# Nanobody substitutions at the interface with a BolA family regulator

The target was a BolA family transcriptional regulator from Alphaproteobacteria.

Target sequence: MSAMAAAIETKLREAFAPQSLIVRDVSANHAGHAGARPGGQTHFEVEIACAAFNGLNRLAMHRAVMGQLDDEFAGTLHALNIKAKGVTED

Starting nanobody (VHH), numbered sequentially along the chain: EVQLVESGGGLVQPGGSLRLSCVGSGRISDIFFIGWYRQAPGQEPEFLARILDDGSTYYADSVKGRFTISRDLAKSTVYLQMDYLKPEDTAVYYCNAILLRGSGPAWGQGTQVTVSS

A model of the two together, with the target as the first chain:
């Protein structure tokens, strides 16, 4: 697990106490193209489920997650794919 | 930066009521929503309620109908009114703020609620 992946995971666990959280460094999927950067840690995927998202639409969940990661975007984080949902408790 | 301070916890008998307060200071205009959580010893934190910046609310099923979240914008305060308290509501109660921008959430220090005869 990269340092950036660990930072993202720590931030999101502290913010939302999620029922499930997966953070993937997917930088390698983009490193094989022209313009790849040495060092990686630029492209991440987040899957997150938490009760705090219940009743939020996709845009609101996205804003909630993105808002926690300003430091990471100021660092090497370039792109983040977010798959967010509430916890099914209907 | 945003700072939160909880208050209003205490000892109460079953069936009783308490009102918790979460007072915010600092860059509170950056807050997207305020949530309440609780944690009993040996348990994972449990989400209870949320109020968004537009005033809309959401409640977990475990407390719906007994707990009410509200806010006083002039006092920069969010409240959690807890009615018909049961021994299983005993826990440390925390508020947190999820920011539109910033370096992670703001959490309060917690306030103890004990429901016991």

All structures were modeled target–binder complexes, and the binding outcomes drawn from them are predictions, not measurements.

## CDR1 and CDR3 against the target helices

Once phenylalanine 32 to aspartate and glycine 102 to aspartate were introduced into the binder, binding was expected to decrease sharply relative to the starting design, which served as the template. Phe32, in CDR1, had packed against target Ala60, Arg63 and Ala64. Gly102, in CDR3, had hydrogen-bonded through its backbone to target Gly67 and Asp70. The candidate could not be placed reliably. Either substitution could have been responsible, since one put a charge on a largely nonpolar patch and the other put a carboxylate near an acidic residue.

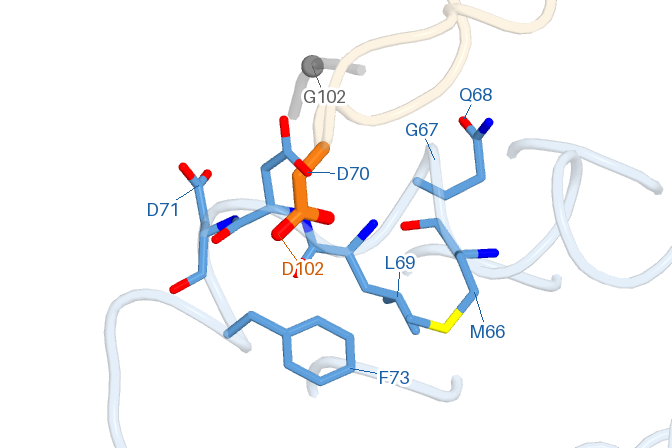
Glycine 102 to aspartate, laid onto the template's pose near target Gly67, Gln68, Asp70 and Asp71, with the old side chain in gray, the new one in orange and target residues in blue. These views use one predicted model apiece and draw its polar contacts as dashes; the discussion ignores those that don't recur across predictions.

When phenylalanine 32 to aspartate was combined with phenylalanine 33 to tryptophan, the predicted complex was much weaker, again with no dependable binding geometry. Binder Phe33 had only grazed target Phe16, Ala52, Leu56 and Ala64, and a larger ring may not have fitted among them. The recurrence of Asp32 cast suspicion on that residue, although it was never tested alone.

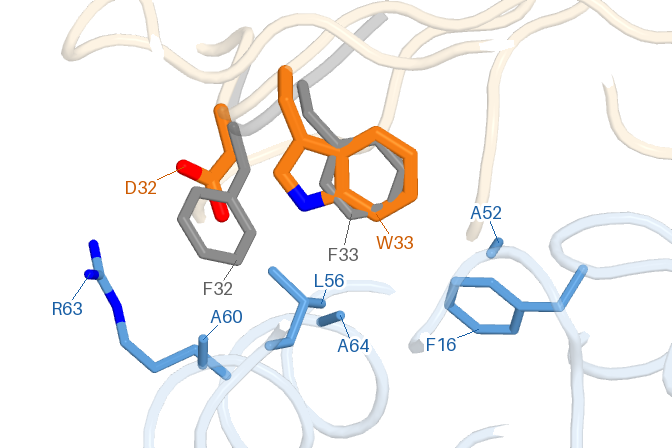
Phenylalanine 32 to aspartate and phenylalanine 33 to tryptophan, laid onto the template's pose near target Phe16, Leu56, Ala60, Arg63 and Ala64.

Carrying leucine 100 to phenylalanine, glycine 102 to proline and serine 103 to glycine, the binder was severely impaired in predicted binding. Its position on the target became uncertain. In the template, Leu100 had made little contact, whereas Ser103 had hydrogen-bonded to target Asp71. Glycine has no hydroxyl for that bond, and proline lacks a backbone NH and restricts loop shape, so the CDR3 tip plausibly lost its fit.

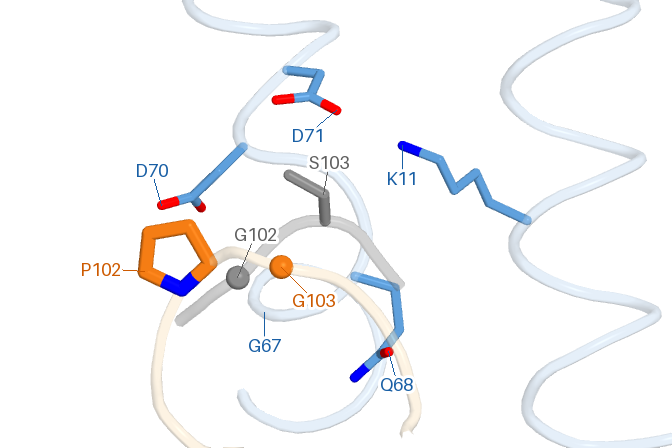
Glycine 102 to proline and serine 103 to glycine, with target Lys11, Gly67, Gln68, Asp70 and Asp71.

The candidate with phenylalanine 32 to methionine, leucine 100 to tyrosine and glycine 104 to serine roughly paralleled the template in predicted binding and was not retained. Met32 still packed on target Ala60 and Ala64, though no longer on Arg63. Tyr100 and Ser104 remained as peripheral as the residues they replaced. A flexible hydrophobic side chain thus seemed able to cover the alanine patch, at least in this combination.

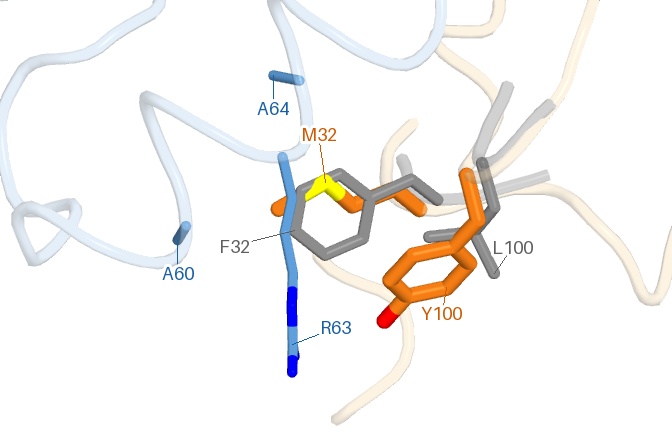
Phenylalanine 32 to methionine and leucine 100 to tyrosine, with target Ala60, Arg63 and Ala64.

## The base and tip of CDR3

In the presence of asparagine 96 to proline, predicted binding appeared diminished. Binder Asn96, at the base of CDR3, had hydrogen-bonded to the backbone of target Ala15, and the candidate yielded no trustworthy pose. Proline cannot donate such a bond, and it may also have distorted the strand leading into the loop.

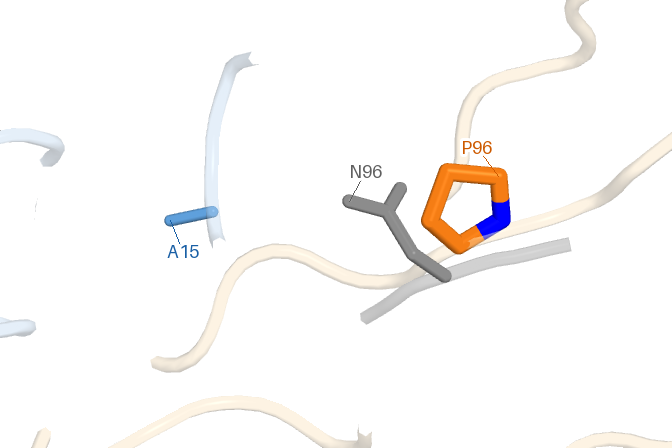
Asparagine 96 to proline, with target Ala15.

Once isoleucine 98 to leucine was introduced, binding was expected to fall far below that of the template. Binder Ile98 had packed against Ala15, Phe16 and Ala64, bridging two target helices, whereas the leucine candidate had no well-defined placement. These side chains have the same size and differ in where they branch. The result therefore suggested that this site depended on shape as well as hydrophobicity, or that β-branching helped to hold CDR3 in position.

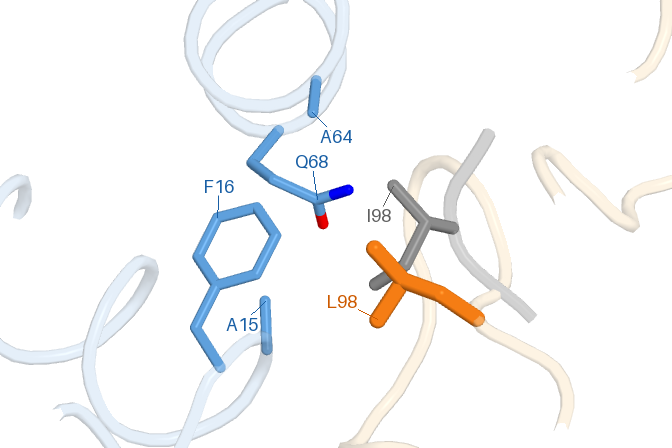
Isoleucine 98 to leucine, with target Ala15, Phe16, Ala64 and Gln68.

When arginine 101 to histidine, glycine 102 to lysine and glycine 104 to leucine were introduced together, the modeled complex was much weaker. No reliable arrangement emerged. Binder Arg101 and Gly104 had only skimmed the target, while Gly102 had supplied backbone bonds to Gly67 and Asp70. Replacing both glycines with bulky residues may have crowded the turn, even though lysine would complement the nearby acids in charge.

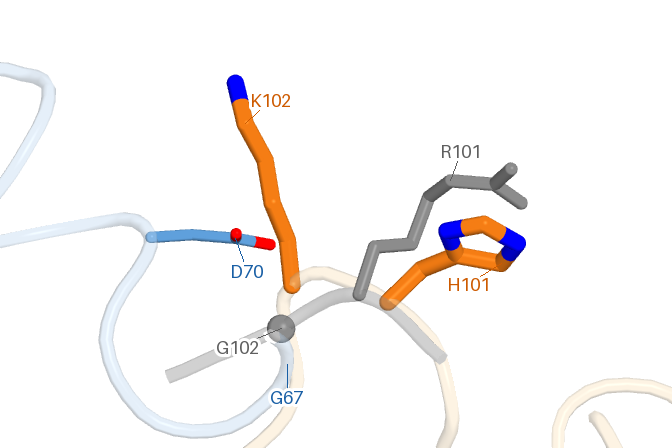
Glycine 102 to lysine and arginine 101 to histidine, with target Gly67 and Asp70.

Carrying glycine 104 to serine alone, the binder was essentially unchanged in predicted binding, and the starting design remained the template. Gly104 had brushed target Lys11 and Gln68, and Ser104 brushed only Gln68. A small polar side chain was apparently accommodated without adding a useful contact.

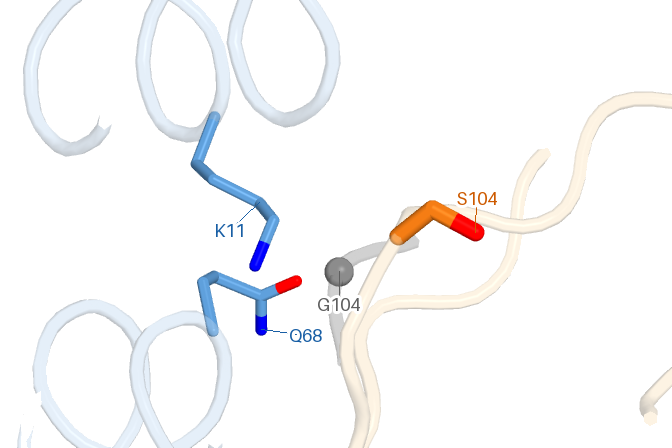
Glycine 104 to serine, with target Lys11 and Gln68.

## CDR2 and the CDR3 tip

The leucine 52 to threonine candidate outperformed the template in predicted binding and took its place. In CDR2, Leu52 had packed against Leu56 of a target loop, whereas Thr52 made only marginal contact with it. The contacts did not explain the gain, although a smaller residue may have let its neighbors settle more favorably.

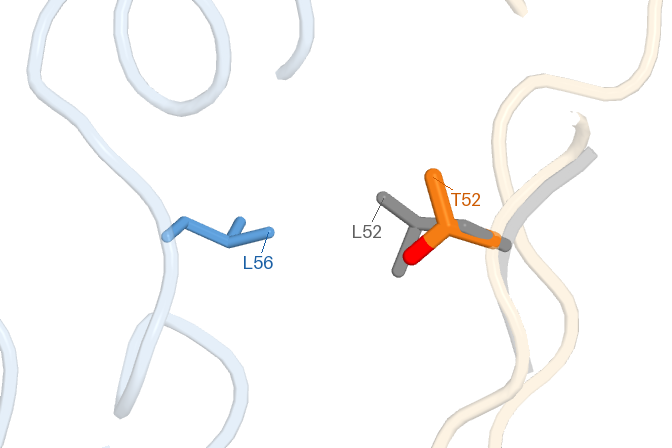
Leucine 52 to threonine, with target Leu56.

In the presence of leucine 100 to tyrosine and glycine 102 to serine, predicted binding appeared enhanced, and both substitutions joined Thr52 in the template. Tyr100 packed on target Arg63, where leucine had merely grazed Gly67. Aromatic rings are well suited to lying along arginine side chains. Ser102 kept the backbone-to-backbone bonds with target Gly67 and Asp70 and added packing on Gln68.

Elsewhere, binder Arg101 gained a salt bridge to target Asp70, and framework Pro45 packed on target Ala17. The bond from Asn96 to Ala15 disappeared, suggesting that it was dispensable and that the earlier Pro96 result owed more to backbone strain. Neither substitution could be credited alone, and Tyr100 had not packed on Arg63 in its earlier combination.

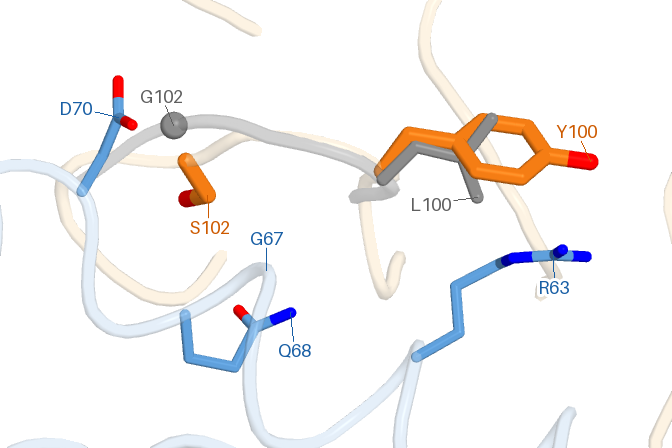
Glycine 102 to serine and leucine 100 to tyrosine, with target Arg63, Gly67, Gln68 and Asp70.

Once tyrosine 58 to isoleucine, tyrosine 100 to phenylalanine and serine 102 to threonine were introduced, binding was expected to decrease steeply. Binder Tyr58, in CDR2, had lain against target Asn54 and Gly55, where a flat ring can approach the backbone closely. The candidate removed that ring, took the hydroxyl from position 100 and added a branch at the CDR3 turn. It could not be positioned with confidence, and the separate effects were unresolved.

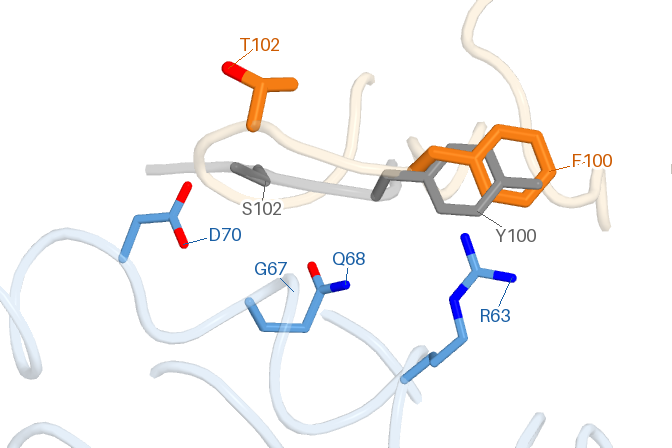
Serine 102 to threonine and tyrosine 100 to phenylalanine, with target Arg63, Gly67, Gln68 and Asp70.

When phenylalanine 33 to tyrosine, threonine 52 to serine and isoleucine 98 to tryptophan were introduced, the predicted complex was far weaker and lacked a credible pose. Binder Phe33 and Thr52 had touched the target only lightly. Because even leucine had been poorly tolerated at position 98, forcing an indole against target Ala15, Phe16 and Ala64 was the likeliest cause, though the other substitutions may have contributed.

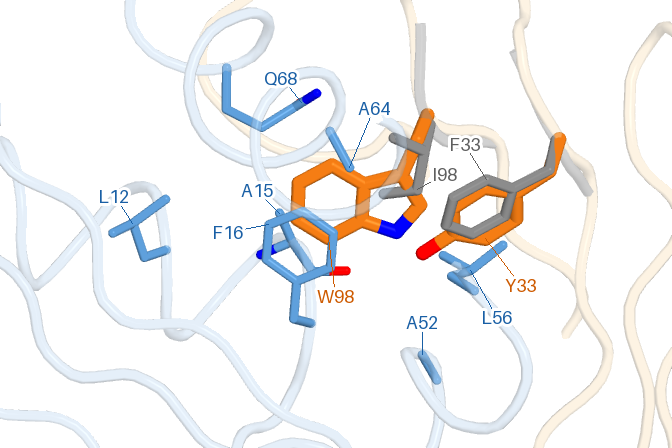
Isoleucine 98 to tryptophan and phenylalanine 33 to tyrosine, laid onto the template's pose near target Ala15, Phe16, Leu56 and Ala64.

## The far side of CDR3 and position 58

Carrying serine 103 to histidine and proline 105 to alanine, the binder was strongly impaired in predicted binding. In the template, the Ser103 backbone had hydrogen-bonded to target Lys11, and Pro105 had packed on Glu14 and Ala15. His103 lost the Lys11 bond and scarcely reached Asp71. Ala105 kept Ala15 and formed a backbone bond to Gln68, but left Glu14. New bonds from binder Tyr37 and Asn96 to the target backbone evidently did not compensate for what may have been a shift of the loop.

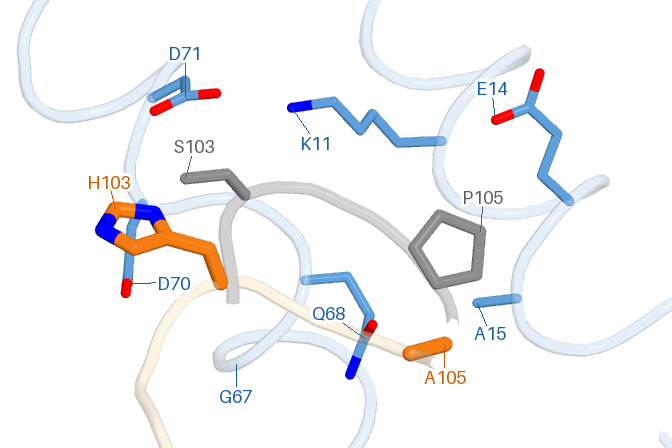
Proline 105 to alanine and serine 103 to histidine, with target Lys11, Glu14, Ala15, Gln68 and Asp71.

The candidate with tyrosine 58 to arginine, tyrosine 100 to phenylalanine and serine 102 to glycine underperformed the template by a wide margin in predicted binding. Arg58 packed on target Asn54 but not Gly55. Phe100 only grazed Arg63, and Gly102 kept its backbone bonds but no longer packed on Gln68. Binder Phe32 also lost Arg63, and Pro105 lost Glu14. Despite new contacts from binder Tyr37 and Asn96, packing seemed to have loosened at several sites at once.

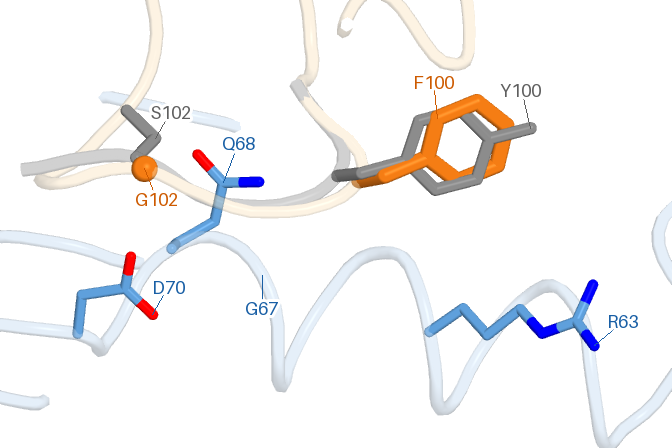
Serine 102 to glycine and tyrosine 100 to phenylalanine, with target Arg63, Gly67, Gln68 and Asp70.

In the presence of serine 103 to histidine, glycine 104 to serine and proline 105 to alanine, predicted binding appeared enhanced, and all three entered the template. His103 preserved the backbone bond to target Lys11, and it both hydrogen-bonded to and packed on Asp71, a natural partner for an imidazole donor. Ala105 packed on Glu14, while Ser104 had no persistent target contact.

Ser104 was nevertheless the only difference from the much weaker His103–Ala105 candidate. It had been neutral alone in the starting design, so its value depended on context. It may have limited the flexibility left by removing proline, thereby orienting His103 toward Asp71.

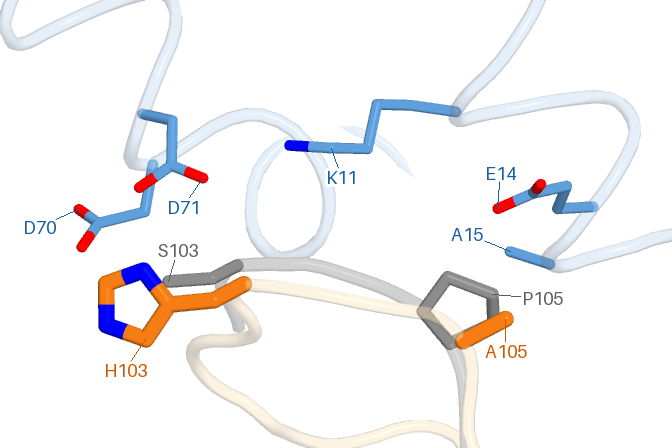
Serine 103 to histidine and proline 105 to alanine, with target Lys11, Glu14, Ala15, Asp70 and Asp71.

Once tyrosine 58 to serine and serine 102 to asparagine were introduced, binding was expected to decrease greatly, and the template was kept. Ser58 contacted target Asn54 but lost Gly55, whereas Asn102 preserved the backbone bond to Gly67. Binder Phe32 lost Arg63, Phe33 gained Ala52, and Ala105 moved from Glu14 to Ala15. These changes suggested an altered seating of the binder, plausibly from loss of the Tyr58 ring, although Asn102 could not be excluded.

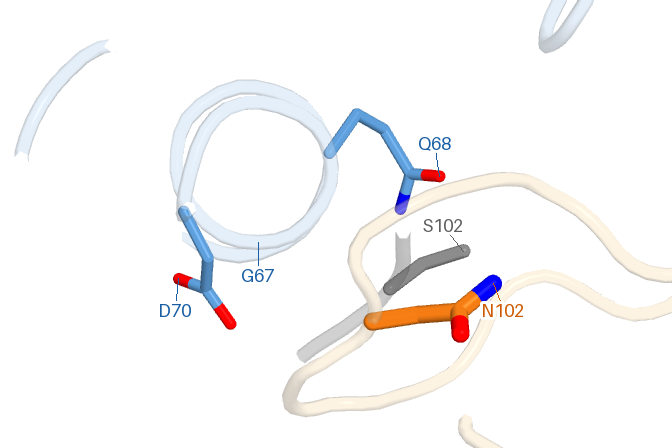
Serine 102 to asparagine, with target Gly67, Gln68 and Asp70.

## The complete interface

The best design carried Thr52, Tyr100, Ser102, His103, Ser104 and Ala105. It had a confidently modeled interface and was predicted to bind far better than the starting nanobody.

Final sequence: EVQLVESGGGLVQPGGSLRLSCVGSGRISDIFFIGWYRQAPGQEPEFLARITDDGSTYYADSVKGRFTISRDLAKSTVYLQMDYLKPEDTAVYYCNAILYRSHSAAWGQGTQVTVSS

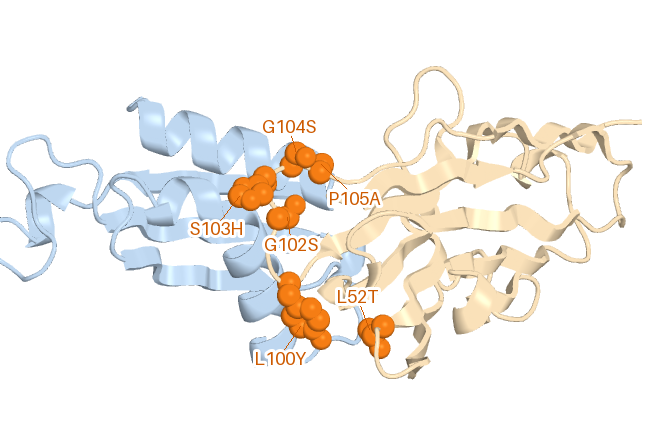
The final complex, with the target in pale blue, the binder in pale orange and side chains that differ from the start as orange spheres.

The predictions favored shape-matched hydrophobic residues against the target helices: binder Ile98 on Ala15, Phe16 and Ala64, Phe32 on Ala60, Arg63 and Ala64, and framework Phe47 on Ala51 and Ala52. At the target's Asn54–Leu56 loop, they favored the ring of binder Tyr58 and threonine over leucine at position 52. Binder Arg50, never varied, hydrogen-bonded to the backbone of target Ala52 and Asn54.

Along CDR3, the favored arrangement placed Tyr100 on target Arg63, Arg101 opposite Asp70, a small Ser102 backbone-bonded to Gly67, and His103 on Asp71, accompanied by Ser104 and Ala105. The Leu99 backbone and framework Trp107 added hydrogen bonds to target Gln68 and Glu14, respectively. Binder Asp61 lay near the like-charged target Glu89, a possible liability that went untested.

The clearest substitutions to avoid were leucine at position 98 and proline at 96, each predicted to weaken binding on its own. On evidence from combined substitutions only, the predictions also disfavored aspartate at 32, larger rings at 33 or 98, loss of tyrosine at 58 or 100, residues larger than serine at 102, and the His103–Ala105 pair with glycine left at 104.